Mutational analysis of a minibinder against curlin

A tryptophan ends the chain of this curlin from Hyphomicrobiales, and its broad indole ring marks one edge of the site occupied by a 70-residue minibinder. All structures and outcomes described here are computed predictions, untested by experiment.

Target sequence: MTSRITNTMMAALAAALIASTALPDPASAGGSVSFSHTPSSDRSVRALRAGLQFYSLYKGLKNGANIRQRGWNNAAGIAQYGSGNQGIIRQKGSGHSATLRQTGKENAYGIFQFGKNTSANVSQYGNGQAGTTFQFGW

Starting binder: DNYQFNVHFDPGSSDEKEEIKKAKKARKKLKKEPKEFLKFSKKAAKKMVKEGEADEDVVEAVEEMMEEVD

Here is the predicted structure of the unmutated complex.
Amino acid sequence: MTSRITNTMMAALAAALIASTALPDPASAGGSVSFSHTPSSDRSVRALRAGLQFYSLYKGLKNGANIRQRGWNNAAGIAQYGSGNQGIIRQKGSGHSATLRQTGKENAYGIFQFGKNTSANVSQYGNGQAGTTFQFGW
Amino acid sequence: DNYQFNVHFDPGSSDEKEEIKKAKKARKKLKKEPKEFLKFSKKAAKKMVKEGEADEDVVEAVEEMMEEVD
Repeated sequence: MTSRITNTMMAALAAALIASTALPDPASAGGSVSFSHTPSSDRSVRALRAGLQFYSLYKGLKNGANIRQRGWNNAAGIAQYGSGNQGIIRQKGSGHSATLRQTGKENAYGIFQFGKNTSANVSQYGNGQAGTTFQFGW
Repeated sequence: DNYQFNVHFDPGSSDEKEEIKKAKKARKKLKKEPKEFLKFSKKAAKKMVKEGEADEDVVEAVEEMMEEVD
């Protein structure tokens, strides 16, 4: 009972606290640019996954779900179903909204938002997938 | 690999030429961020190769990614 509840409860509480600060101003800025990369080869996936893991360790402390926010009115949520998934959301500026859902095993994704009022919703379904999204809004 | 660049403008935005100018500036600022991230990825890939955890093809993949984001 305790370990089942502790692990699931801690992850849900962290996501809920971050999401509850996230009344998205759905906030299209006046505009934004986005760059997304989804590798299709095994070596590119391995490279991108390694980069995300190293970035997480260098900026954070562990694998799993990492959210870093600087500025005002930023909202982020990561939901992970399965094992070995790694999610990173970084938001710098104001009015950003990001949601990352990972279902399956060993998926990795990073969402990086800058400027004002960007919005990203990313879902990964499967195993061993990787990707990144970078956004700048005004 | 699949690379997507998207530009979004709000409905009812004002002068189209001015918004395109802002988008061009934003894209230039944005390109720095994937490049900086990939420098981390390259360092990580090289460390993995040095420690015997990966082949050099992983470093080559990062170098190819860096070319694509230019």

The binder's strand pairs with the target's backbone from Ser32 to Thr38. Its first helix crosses target Trp138, Phe136 and Phe134 before reaching Phe54 and Tyr55 on a target helix, and its second lies beside target Arg43. Each design mutates the incumbent, the best binder so far.

Design 1. Tyr3→Glu and Val62→Thr replace a strand residue that rests against target Phe35 and hydrogen-bonds to target His37, and a second-helix residue that grazes target Ala47. With both in place, the binder is predicted to bind far more loosely. It can no longer be placed reliably on the target. Putting a charge beside a phenyl ring is plausibly costly, although either mutation could be responsible.

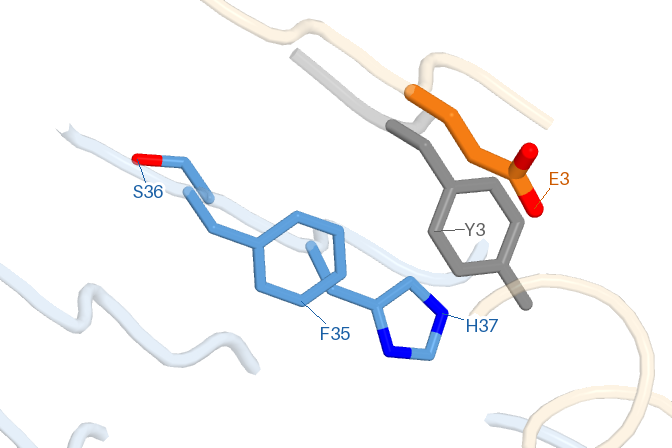
Tyr3→Glu, overlaid on the earlier pose, with the old side chain gray, the new one orange, and target Phe35, Ser36 and His37 blue. Only one of the repeated predictions is pictured each time, with dashes for its possible hydrogen bonds; the text goes by what most predictions agree on, which may be fewer bonds.

Design 2. Ala23→Leu enlarges a first-helix residue lying against target Trp138. Compared with the incumbent, it is predicted to reduce affinity. Leucine still meets the indole, but binder Ala26 loses target Val33 and binder Leu30 loses target Phe136, suggesting that the added bulk props the helix away from the target's strands.

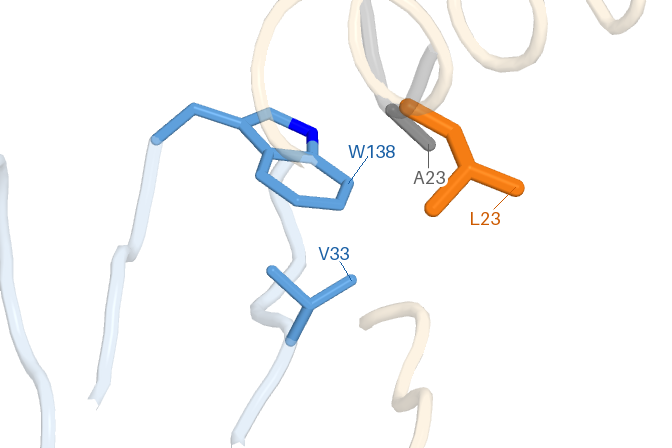
Ala23→Leu near target Val33 and Trp138, with the old binder overlaid on the new pose.

Design 3. Ser13→Ala alters a loop residue that brushes target Gly30, and Pro34→Ile a first-helix residue touching target Phe35 and Phe134. Predicted binding improves, and both mutations are carried forward. Ala13 has no persistent partner, Ile34 keeps both phenylalanines, and binder Glu33 loses target Phe134. Isoleucine may suit these rings while restoring the backbone amide hydrogen that proline lacks, but neither mutation is tested alone.

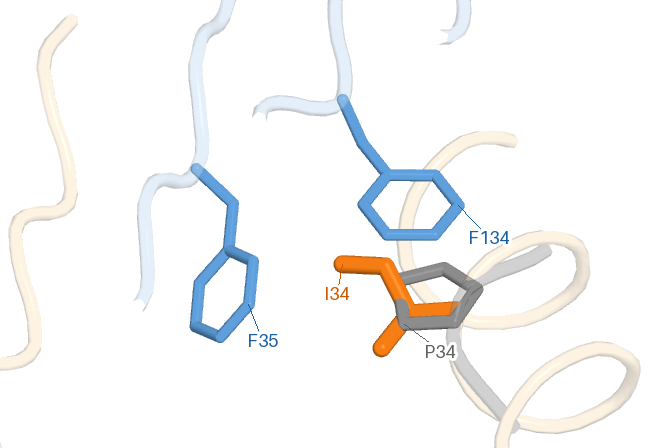
Pro34→Ile near target Phe35 and Phe134, with the old binder overlaid on the new pose.

Design 4. Tyr3→Leu removes the ring beside target Phe35 and His37, while Ala23→Val adds branching beside target Trp138. The pair greatly weakens modelled binding. Leu3 keeps both neighbors without the hydrogen bond, and Val23 additionally reaches target Val33, but binder Val7 and Phe9 lose target Val33 and Trp138, respectively. Crowding at position 23 and reduced aromatic contact at position 3 may both contribute.

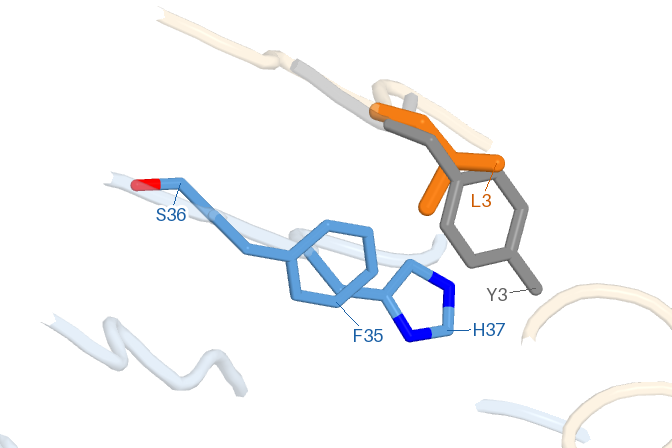
Tyr3→Leu beside target Phe35, Ser36 and His37.

Design 5. Ser14→Arg changes a loop residue in marginal contact with target Pro24, and Ala44→Val a first-helix residue against target Phe54. The computed effect on binding is unfavorable. Arg14 finds no stable partner and Val44 retains Phe54, while contacts elsewhere with target Val33, Arg43 and Thr132 disappear. Valine, bulkier and less suited to helices than alanine, may shift the helix, though the arginine could also matter.

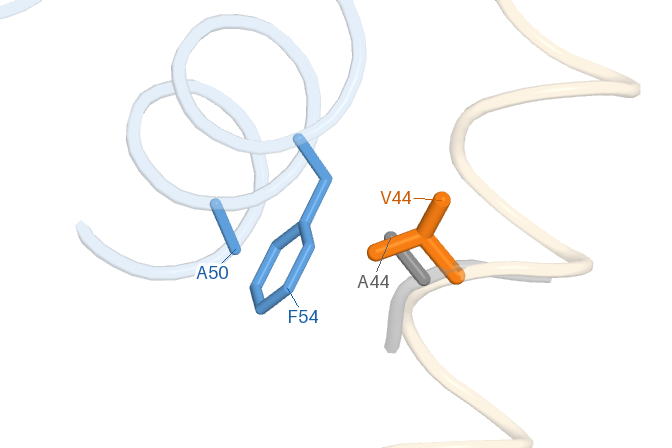
Ala44→Val beside target Ala50 and Phe54.

Design 6. Lys47→Gln removes a charge from a first-helix position with no lasting target contact. With this substitution, the binder is expected to bind about as before, and the incumbent stays. Glutamine is likewise unengaged, which probably explains the tolerance.

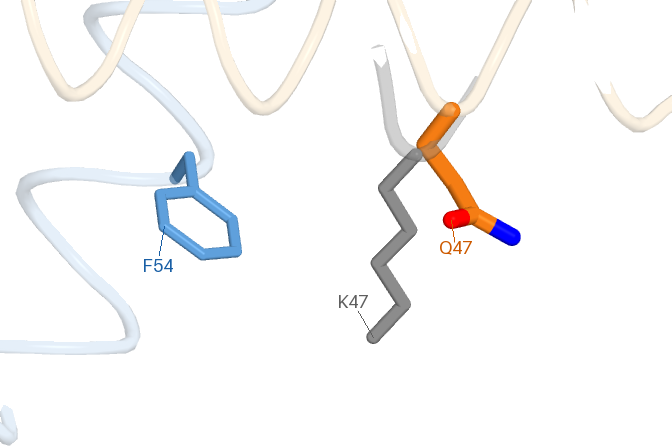
Lys47→Gln, shown with target Phe54.

Design 7. Asp1→Glu lengthens the terminal residue, which hydrogen-bonds to target His37, Ser40 and Ser44, and Ala61→Tyr enlarges a second-helix residue against target Arg43. Relative to the incumbent, they are predicted to reduce affinity sharply. Glu1 gains target Ser41 but leaves His37. Tyr61 lies along target Arg43, Ser44 and Ala47 and bonds to that histidine, which loses its hydrogen bond to binder Tyr3. The new interactions seem to displace a better-fitting polar network.

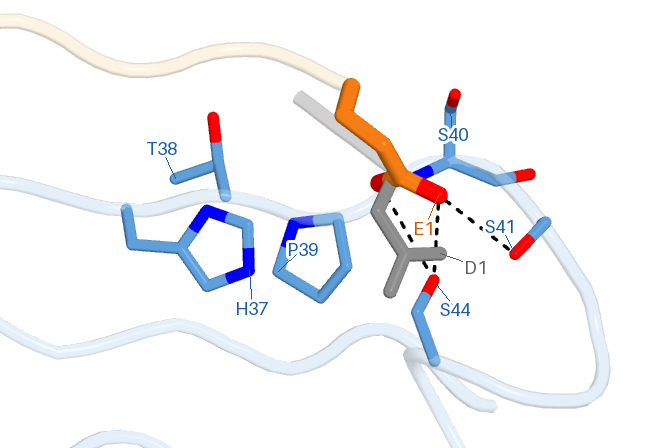
Asp1→Glu among target His37, Pro39, Ser40, Ser41 and Ser44.

Design 8. Pro11→Met replaces a loop residue just beyond the binder's strand that makes no sustained target contact. Predicted binding deteriorates severely. Methionine only skims target Ser28, and binder Asp1 no longer nestles against target His37. These contacts do not explain so large an effect; proline may be needed to restrain the loop.

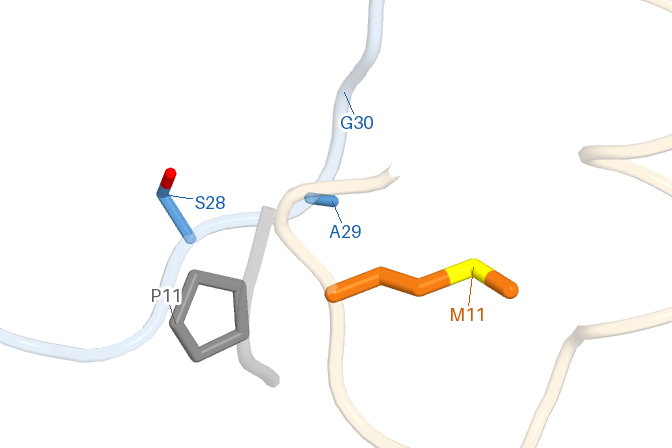
Pro11→Met near target Ser28, Ala29 and Gly30.

Design 9. Ala23→Ile puts a branched side chain where a methyl group meets target Trp138. The mutation weakens modelled binding. Isoleucine keeps the tryptophan and binder Arg27 gains target Val33, but binder Val7 and Phe9 lose their contacts, as in design 4. Taken with leucine and valine, this suggests that position 23 has little spare room.

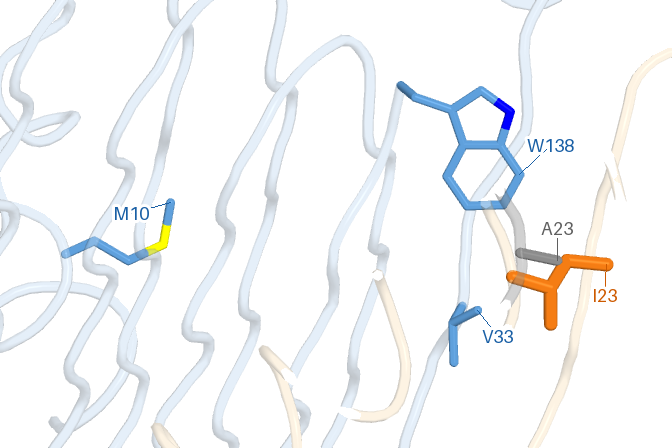
Ala23→Ile with target Met10, Val33 and Trp138.

Design 10. Val62→Leu extends the second-helix residue that lightly touches target Ala47. Its predicted effect on binding is unfavorable. Leucine engages Ala47 more fully, but binder Phe5 loses target Phe35, and the backbone of binder Asp57 loses its hydrogen bond to target Arg43. The longer side chain may unseat other parts of the interface.

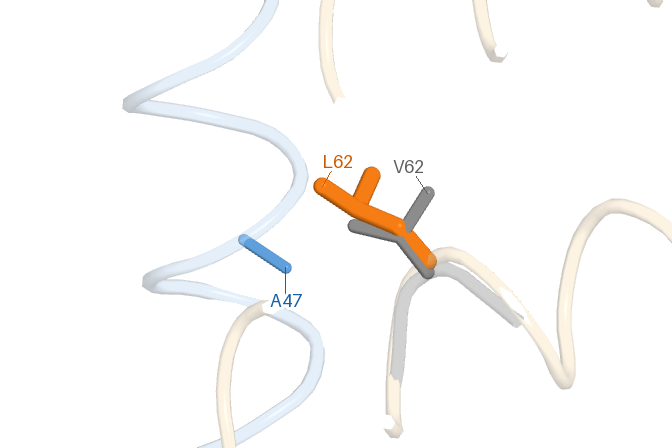
Val62→Leu beside target Ala47.

Design 11. Val7→Phe enlarges a strand residue on target Val33, and Met65→Leu shortens a second-helix residue spanning target His37 and Ser44. Once both are introduced, the binder is expected to bind more loosely. Phe7 keeps Val33, Leu65 reaches only His37, and binder Asp1 loses hydrogen bonds to target His37 and Ser40. Methionine's reach may support this polar cluster, but the two mutations cannot be separated here.

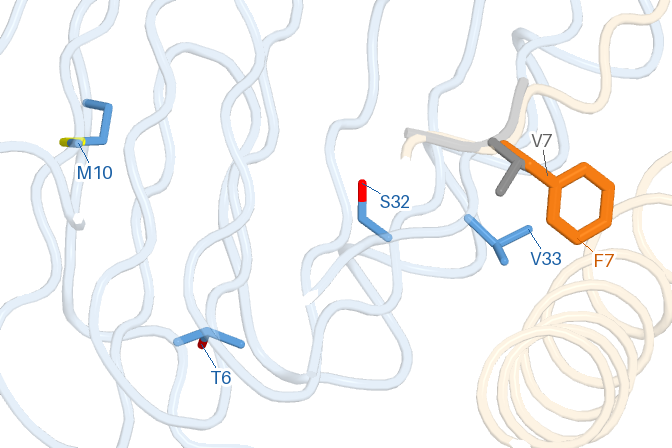
Val7→Phe with target Thr6, Met10, Ser32 and Val33.

Design 12. Asn2→Ser changes a strand residue whose backbone pairs with that of target Thr38. It is predicted to roughly preserve affinity and is not retained. Serine makes the same pairing, which presumably depends little on the side chain.

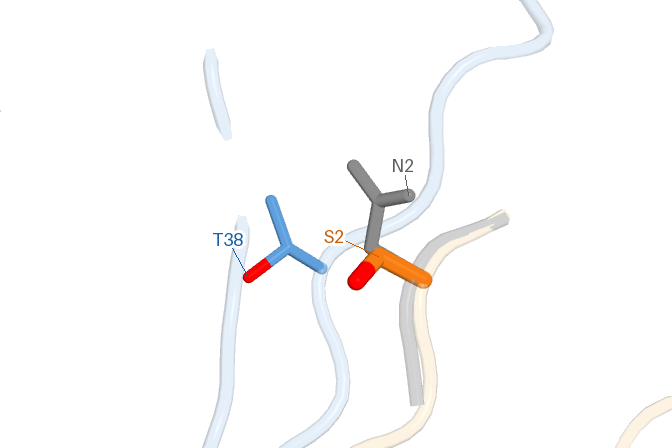
Asn2→Ser opposite target Thr38.

Design 13. Glu19→Val and Phe40→Glu alter the first helix, where the glutamate hydrogen-bonds to target Trp138 and the phenylalanine sits among target Phe54, Tyr55 and Tyr58. Computed binding deteriorates greatly, and no dependable bound arrangement emerges. Burying a carboxylate among aromatic rings is a likely penalty, possibly compounded by removal of the hydrogen bond.

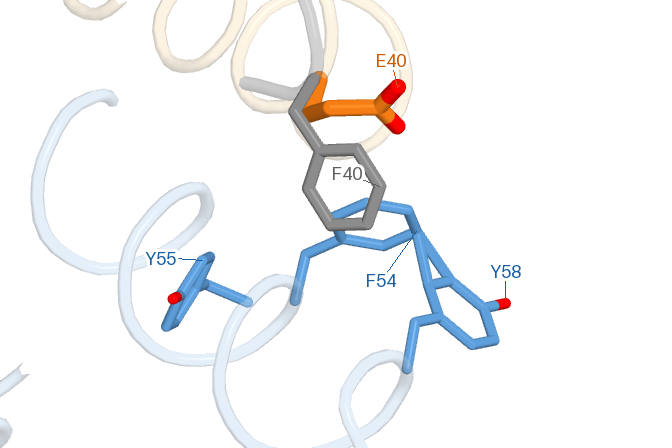
Phe40→Glu with target Phe54, Tyr55 and Tyr58.

Design 14. Phe5→Leu removes a ring from the strand beside target Phe35, while Met65→Leu again changes the residue touching target His37 and Ser44. Together they weaken predicted binding. Leu5 still meets Phe35, but Leu65 again loses Ser44 and binder Asp1 sits less closely on target His37. The recurrence casts suspicion on Leu65, although the smaller surface of Leu5 may also count.

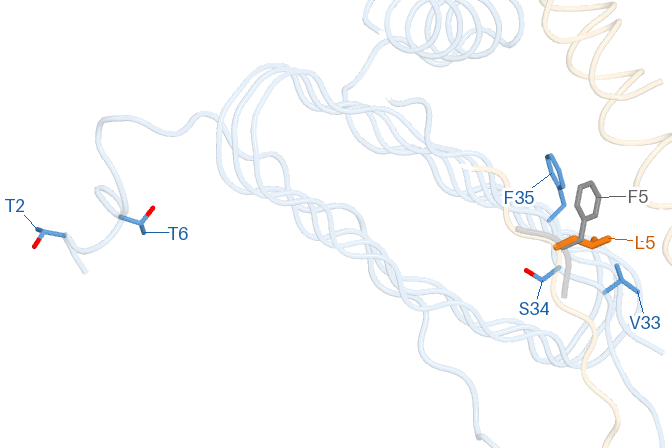
Phe5→Leu with target Val33, Ser34 and Phe35.

Design 15. Val62→Pro places a cyclic residue in the second helix, where valine just reaches target Ala47. The computed effect on binding is essentially null, and the incumbent stays. Proline keeps the glancing contact while binder Ala61 and Met65 shift partners. Its compactness may explain why it is tolerated where leucine is not.

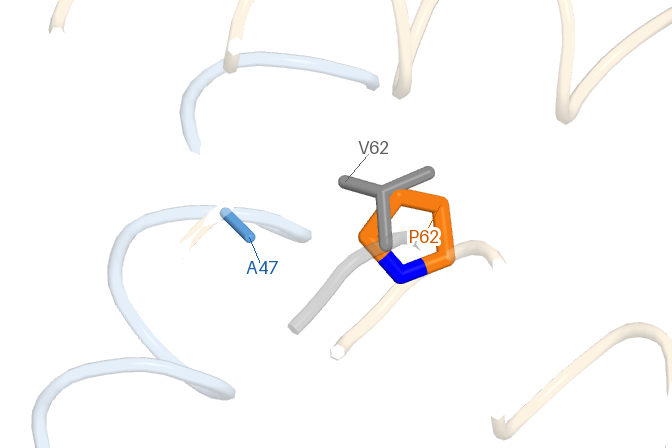
Val62→Pro beside target Ala47.

Design 16. Phe5→Trp enlarges the strand's ring against target Phe35. With tryptophan in place, the binder is predicted to bind more tightly, and the mutation is kept. The indole covers both target Val33 and Phe35, and this broader nonpolar contact apparently outweighs the loss of binder Tyr3's hydrogen bond to target His37.

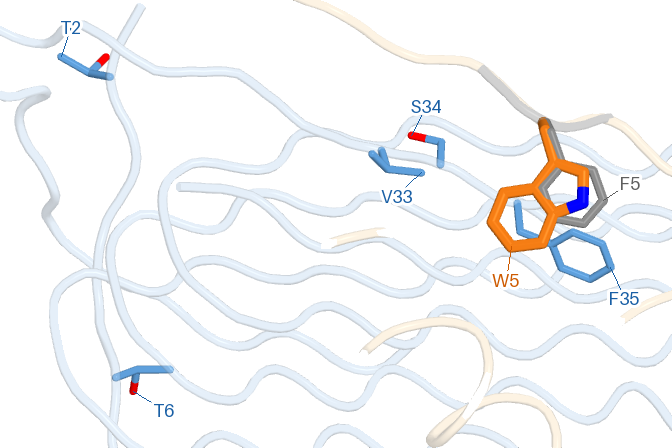
Phe5→Trp with target Val33, Ser34 and Phe35.

Design 16 is the best overall, combining Phe5→Trp, Ser13→Ala and Pro34→Ile. Its interface is modelled with confidence, and its predicted binding is far better than that of the starting binder.

Final binder: DNYQWNVHFDPGASDEKEEIKKAKKARKKLKKEIKEFLKFSKKAAKKMVKEGEADEDVVEAVEEMMEEVD

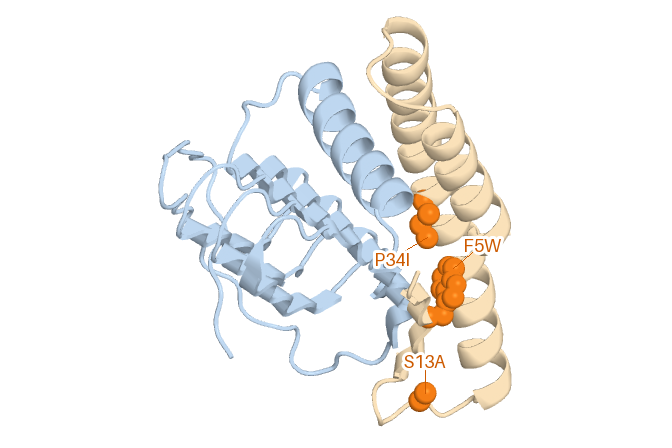
The final complex, with the target pale blue, the binder pale orange, and side chains that differ from the start as orange spheres.

Against this curlin, the predictions favor a binder strand that pairs with target Ser32 to Thr38 and covers target Val33, Phe35 and His37, with tryptophan at position 5 and probably tyrosine at 3. In the first helix they favor a small alanine at 23 against target Trp138, while the best model uses hydrophobic binder Leu30, Ile34, Phe37 and Phe40 to cover the target's other aromatic surfaces. At the polar end, it keeps binder Asp1 and Met65 around target His37 and Ser44, and a salt bridge from binder Glu64 to target Arg43.

Binder positions 2 and 47 tolerate the polar substitutions tried. The predictions disfavor added bulk at 23 or 62 and methionine in place of Pro11. On the weaker evidence of paired mutations, they also disfavor negative charge at 3 or 40 and leucine at 65.